The starting design, an antibody Fv, had no well-defined position on its target, a DUF4032 domain-containing protein from unclassified Candidatus Omnitrophota. All structures here were modelled, and all binding outcomes were predicted from those models rather than measured.

Target sequence: MKDLKELLKDKKVVEEINKHLWNESQKAGYSIGLERATDEWLRLYAAEWMKYHNPEGYRKWKEKRKK

Starting design: VH: QVQLVQSGAEVKKPGASVKLSCKASGYTDTYQYTNWVRQAPGQGLEWIGRINTLLRDISYAQKFQGRATLTADESTSTAYMELSSLRSEDTAVYFCARRDSYDSGLALAYWGQGTLVTVSS VL: DIQMTQSPSSLSASVGDRVTITCRASQSVSDYLNWYQQKPGKAPKLLIYAASSLQSGVPSRFSGSGSGTDFTLTISSLQPEDFATYYCQQSYSSESTFGQGTKVEIK

Structure prediction before any mutation:
Amino acid sequence: MKDLKELLKDKKVVEEINKHLWNESQKAGYSIGLERATDEWLRLYAAEWMKYHNPEGYRKWKEKRKK
Amino acid sequence: QVQLVQSGAEVKKPGASVKLSCKASGYTDTYQYTNWVRQAPGQGLEWIGRINTLLRDISYAQKFQGRATLTADESTSTAYMELSSLRSEDTAVYFCARRDSYDSGLALAYWGQGTLVTVSS
Amino acid sequence: DIQMTQSPSSLSASVGDRVTITCRASQSVSDYLNWYQQKPGKAPKLLIYAASSLQSGVPSRFSGSGSGTDFTLTISSLQPEDFATYYCQQSYSSESTFGQGTKVEIK
């Protein structure tokens, strides 16, 4: 949740958010907008993305949750 | 405490432009969009657009495309809305608004006090 | 764009009444539907977000229900401070839209 600003500066993250935007907009029949697409991606996919692209940060974040 | 403080009232003639400001304070999350909403006297709320400089995203309602321009200065936490080619029907109170959190239905939890723009000949 | 239609446009009610306001979307907005209260000369105040979630600091007599195209705001027992205009807003599509408003007046 915190430091989401740093995640959103990553061009590859932005590319994934735009893919989500496109896919969900096709399902909806109109654009859902980048604001909604960003919030959905962060909720649904950000943890998995960090797992593969920042394993150290993911491991630390996961350990905070057990407490 | 999140506060949105808007610039003062404006009186304009038809054909002119107006540029309004909205300064945010107390925010811990700079990722959020600033939205602009207006209300003509005795009328309902009308969404104009929103801007986020981190995502480099600006959206306008179709009605305002080409006349409204949204900008922002992150260093001063200030958003701006410029409306050109003003007409009498642009007379309204103009609000800025922002969300509270990431997962709140994209609802506008914080509102500025509003800026009255009067367009008269 | 997605058109939002509120019903009724106005109503008169007494303190203690149960008040129901409806909002219909021209296409599905899932649960991306928000409710606002506005008093004359003031900015709108968020009451309900995501169709049914109560905003912090809002009295529990306010509730929201619905999904898709049909939504309801309910005030279980109207109080003197609840006489205001109420707006729904969809945040589902990139162009957000408001309903036309419902004015709740004292009778």

HC and LC denote the binder's heavy and light chains, each numbered sequentially. Each step mutated the best design so far, called the parent.

## Step 1: HC Asp57Tyr

This mutation replaced an acid in CDR-H2 with an aromatic ring. With the parent's position uncertain, the aspartate had no assignable contacts. The variant's predicted hold on the target was weaker, and the mutation was dropped. Its placement was also uncertain, leaving the loss unexplained.

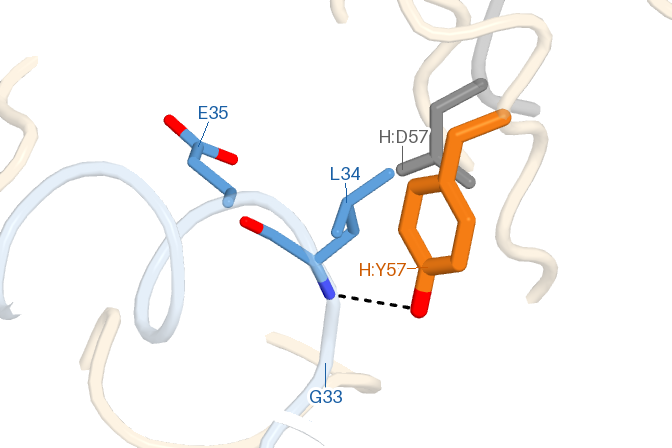
HC Asp57Tyr beside target Gly33, Leu34 and Glu35, with the old side chain gray, the new one orange and the target blue. Each close-up shows one of several predicted models, with close polar atoms joined by dashes; only those that persist from model to model count as bonds in the text.

## Step 2: LC Ser93Asn

A CDR-L3 serine with no known partner became a slightly larger amide. Against the parent, predicted binding was about equivalent. The binder remained unsettled, and the serine stayed.

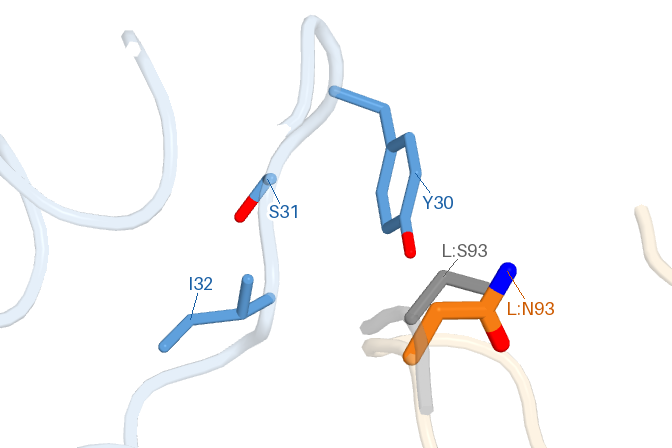
LC Ser93Asn with target Tyr30, Ser31 and Ile32.

## Step 3: HC Tyr31Arg

In CDR-H1, a tyrosine whose contacts could not be assigned gave way to a flexible positive side chain. Predicted binding was diminished. No reliable arrangement emerged to show why, and the tyrosine was retained.

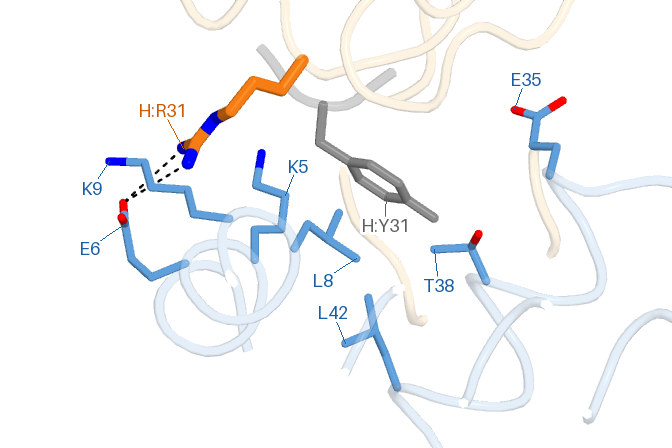
HC Tyr31Arg with nearby target residues, including Leu8, Thr38 and Leu42.

## Step 4: HC Leu55Asn

This CDR-H2 leucine, also without defined contacts, became a polar residue of similar size. The prediction placed the variant below the parent, so leucine stayed. Losing hydrophobic surface may have mattered, but the binder's placement was too uncertain to tell.

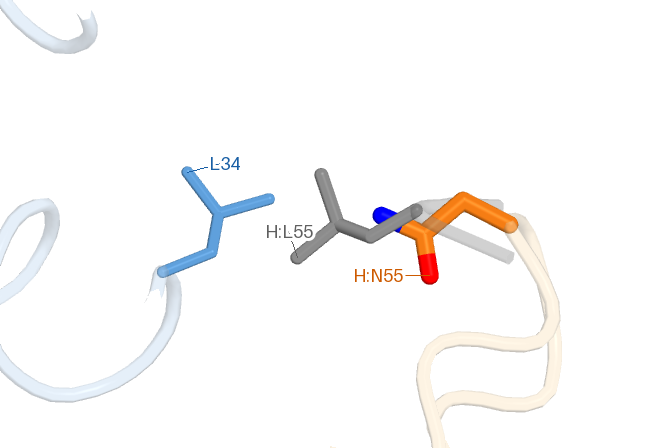
HC Leu55Asn near target Leu34, with the old binder superimposed on the new pose.

## Step 5: LC Ser28Arg

A positive charge replaced a CDR-L1 serine that had no established partner. The mutation was predicted to be a wash and was not kept. The arginine made no lasting contact with the target, which probably left its charge little to do.

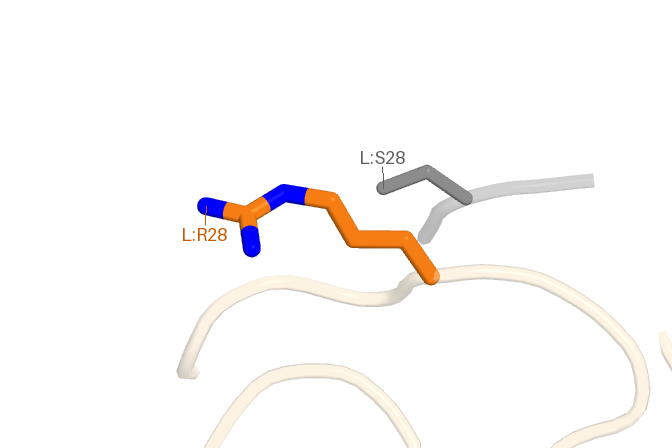
LC Ser28Arg, with no target residue close enough to draw.

## Step 6: HC Asn35Lys

At the end of CDR-H1, an asparagine with no assignable contacts became a longer, positive lysine. The variant was predicted to engage the target far more strongly and became the parent. The lysine formed a salt bridge with Glu35, on a target helix. This charge pair probably anchored the previously unsettled binder.

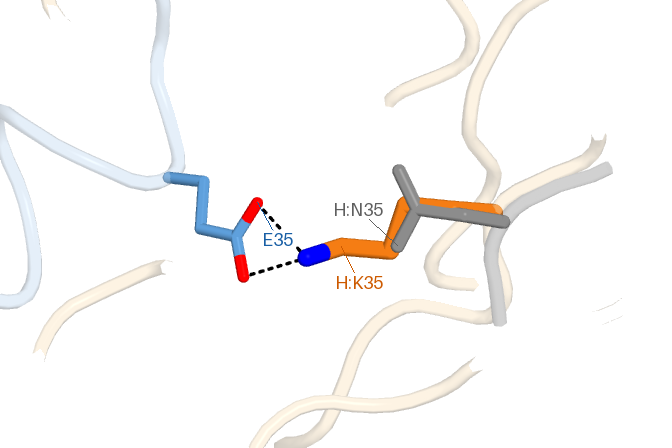
HC Asn35Lys with target Glu35.

## Step 7: LC Tyr32Trp

LC Tyr32, in CDR-L1, lay against target Arg36 and hydrogen-bonded to target Glu40. With tryptophan there, the predicted hold was essentially unchanged. The larger ring lost the hydrogen bond but rested against both residues, so added surface may have compensated. Tyrosine was retained.

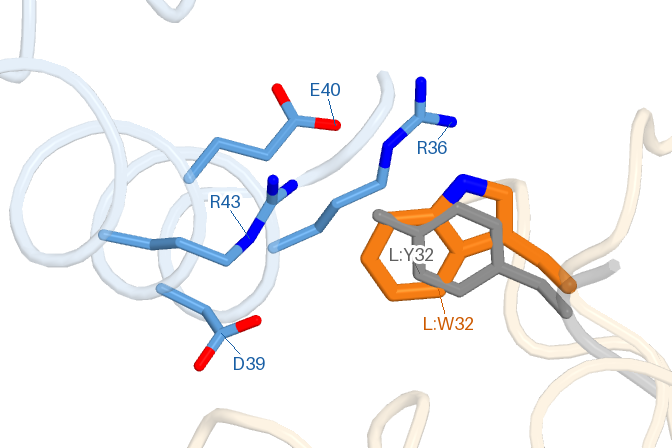
LC Tyr32Trp with target Arg36, Asp39, Glu40 and Arg43.

## Step 8: HC Tyr33Asn

The ring of HC Tyr33, in CDR-H1, rested on target Glu35. Against the parent, the asparagine variant was predicted to be far weaker and was discarded. The binder no longer had a defined position. A small polar residue probably could not supply the nonpolar cover beside the salt bridge.

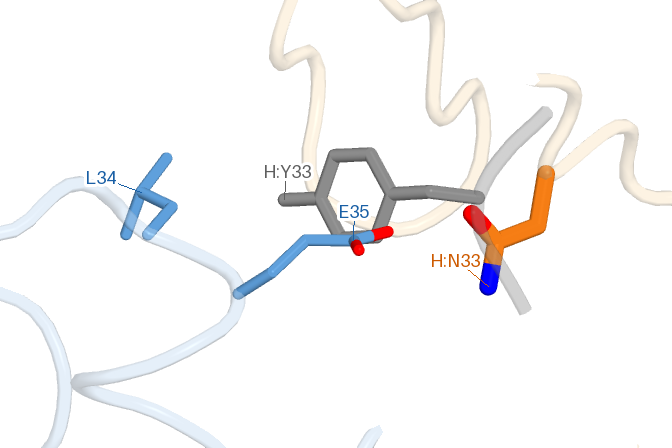
HC Tyr33Asn with target Leu34 and Glu35.

## Step 9: HC Gly105Phe

HC Gly105, in CDR-H3, made no consistent target contact. Phenylalanine enhanced predicted binding, and this variant became the parent. The ring lay against target Arg43, whose long side chain and flat charged group suit an aromatic partner.

Elsewhere, HC Tyr31 gained a hydrogen bond to target Asp39, and HC Leu54 met target Lys5 and Leu8, while HC Asp29 and HC Tyr31 lost their contacts with that lysine. The benefit may have reflected both the ring and this resettling.

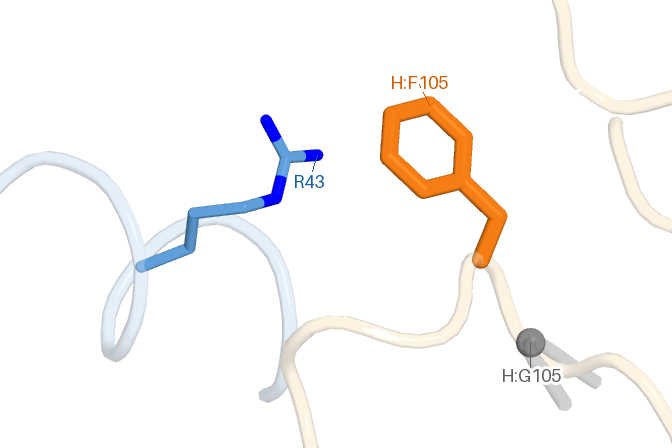
HC Gly105Phe with target Arg43.

## Step 10: LC Tyr32Phe

LC Tyr32 now touched target Arg36 and Glu40 and hydrogen-bonded to target Glu40 and Arg43. Removing its hydroxyl placed the variant below the parent in the prediction, so tyrosine stayed.

Phenylalanine kept only the target Arg36 contact. HC Tyr102 also lost contact with target Leu4, Asp39 and Leu42, although HC Arg99 gained a salt bridge to target Glu35. Unlike tryptophan in the earlier parent, phenylalanine apparently lacked the reach to offset lost hydrogen bonding.

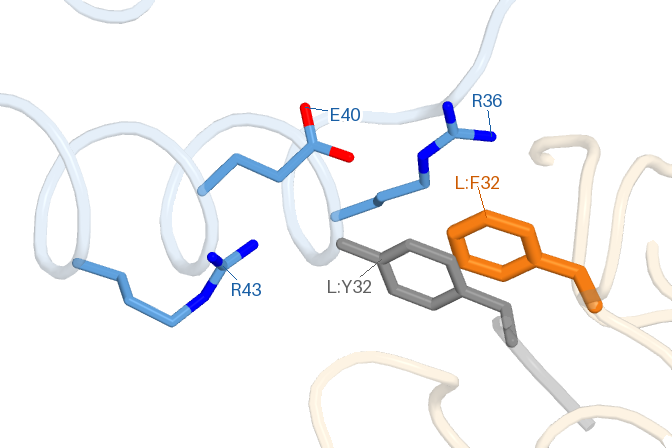
LC Tyr32Phe with target Arg36, Glu40 and Arg43.

## Step 11: HC Tyr33Trp

HC Tyr33, still resting on target Glu35, was enlarged to tryptophan. The mutation was predicted to make little difference and was not kept. The new ring also reached target Leu34 and Thr38, but HC Arg50 lost its salt bridge to target Glu35. These changes may have cancelled.

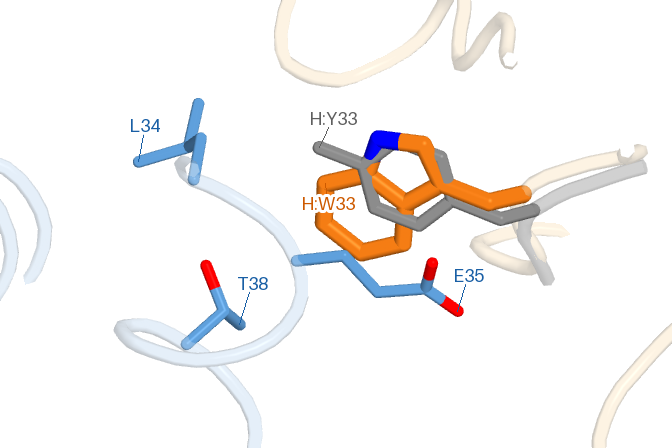
HC Tyr33Trp with target Leu34, Glu35 and Thr38.

## Step 12: HC Tyr102Asn

HC Tyr102, in CDR-H3, nestled against target Leu4, Asp39, Leu42 and Arg43 and hydrogen-bonded to target Trp61. The asparagine variant was predicted to engage the target less strongly and was dropped.

Asparagine found no stable partner, probably being too short and polar for this partly hydrophobic patch. The contacts gained by HC Tyr31 and HC Leu54 in step 9 vanished, while HC Asp29, HC Tyr31 and the HC Ser101 backbone met target Lys5.

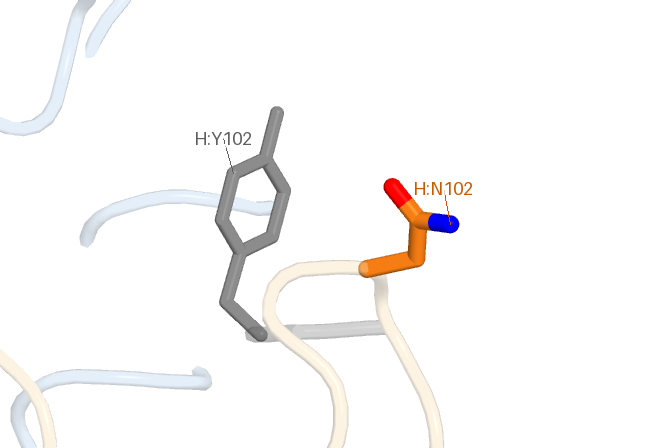
HC Tyr102Asn, with the old binder superimposed on the new pose and no target residue close enough to draw.

## Step 13: HC Lys35Asn

HC Lys35, salt-bridged to target Glu35, was returned to asparagine. The predicted hold was far weaker, so lysine stayed. Asparagine only grazed the glutamate, and HC Tyr31 lost its hydrogen bond to target Asp39, although HC Arg99 gained contact there. The charge pair appeared crucial even with HC Phe105 present.

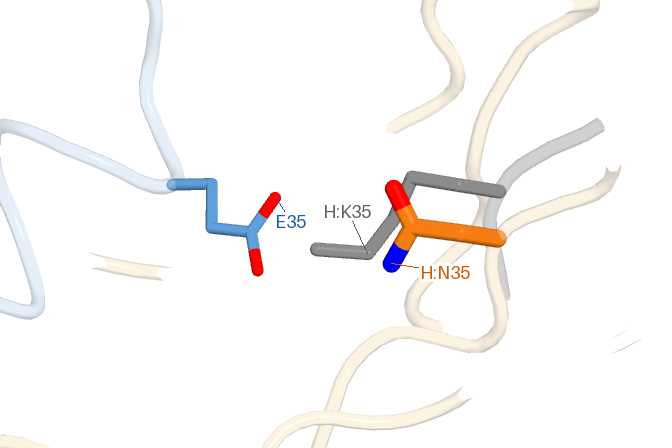
HC Lys35Asn with target Glu35.

## Step 14: LC Tyr92Gly

LC Tyr92, in CDR-L3, leaned on target Tyr30 and Arg36 and hydrogen-bonded to the latter through its backbone. Against the parent, the glycine variant was predicted to be stronger, and it was carried forward.

The backbone bond survived, and LC Ser28 gained a backbone hydrogen bond to target Tyr30, while HC Glu74 lost a salt bridge to target Lys5. Removing the ring may have let the target's loop settle better against the light chain.

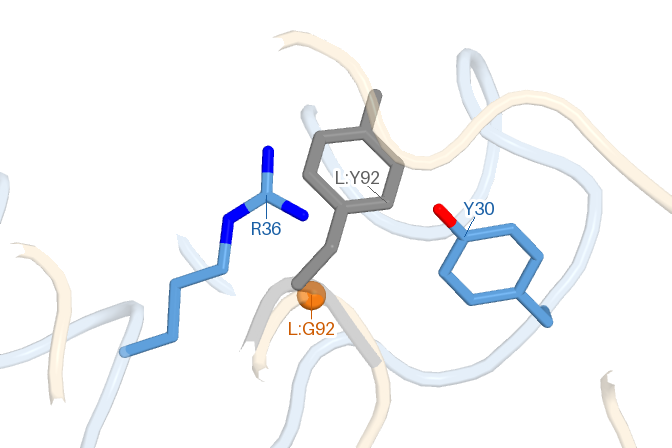
LC Tyr92Gly with target Tyr30 and Arg36.

## Step 15: HC Tyr33Val

Valine replaced the HC Tyr33 ring that covered target Glu35. Predicted binding was roughly preserved, and the parent stood. Valine still touched the glutamate, although the HC Arg50 salt bridge to it and the HC Tyr31 hydrogen bond to target Asp39 were lost. Since valine and tryptophan were tolerated and asparagine was not, nonpolar character seemed to matter more than size.

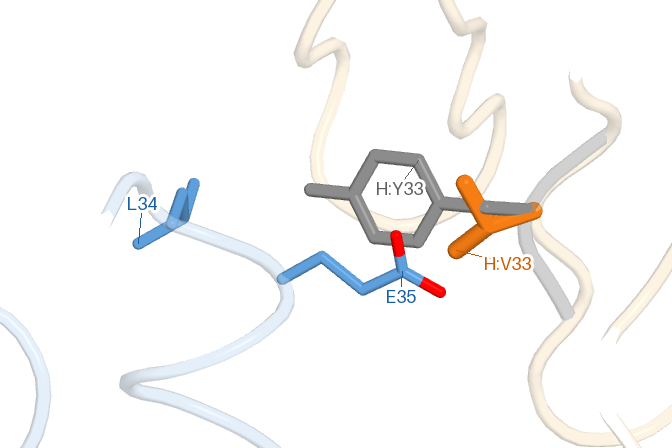
HC Tyr33Val with target Leu34 and Glu35.

## The final design

The best design carried HC Asn35Lys + HC Gly105Phe + LC Tyr92Gly. It had a well-defined modelled interface and was predicted to bind far better than the starting design.

Final design: VH: QVQLVQSGAEVKKPGASVKLSCKASGYTDTYQYTKWVRQAPGQGLEWIGRINTLLRDISYAQKFQGRATLTADESTSTAYMELSSLRSEDTAVYFCARRDSYDSFLALAYWGQGTLVTVSS VL: DIQMTQSPSSLSASVGDRVTITCRASQSVSDYLNWYQQKPGKAPKLLIYAASSLQSGVPSRFSGSGSGTDFTLTISSLQPEDFATYYCQQSGSSESTFGQGTKVEIK

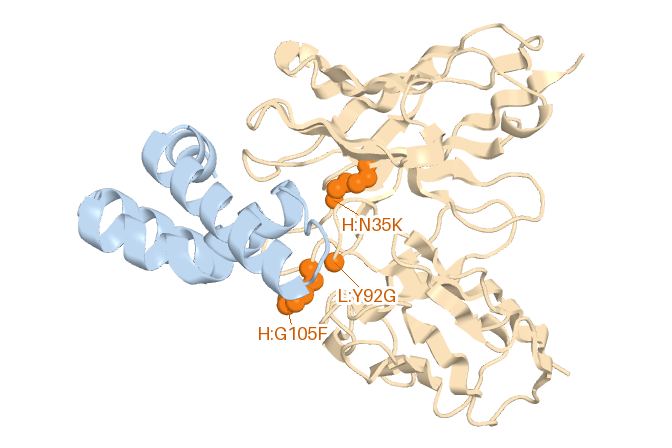
The final complex, with the target pale blue, the binder pale orange and side chains that differ from the start as orange spheres.

## What this target wants

The predictions favored, above all, a lysine at HC 35 paired with target Glu35, and a largely nonpolar neighbor at HC 33. Further along that helix, they favored aromatic residues: phenylalanine at HC 105 against target Arg43, tyrosine at HC 102 against target Leu4 and Leu42, and tyrosine or tryptophan at LC 32, reaching target Glu40. Near the loop bearing target Tyr30, they preferred glycine to tyrosine at LC 92.

In the final model, HC Tyr31, HC Leu54 and HC Leu55 also gathered around target Leu8. HC Arg50, HC Arg99 and HC Asp103 formed salt bridges with target Glu35, Asp39 and Arg65, respectively, though none was mutated to test its role.

The predictions argued against asparagine at HC 33, 35 or 102 and phenylalanine at LC 32. They also disfavored HC Tyr31Arg, HC Leu55Asn and HC Asp57Tyr, but these were tried only before the binder had a settled position.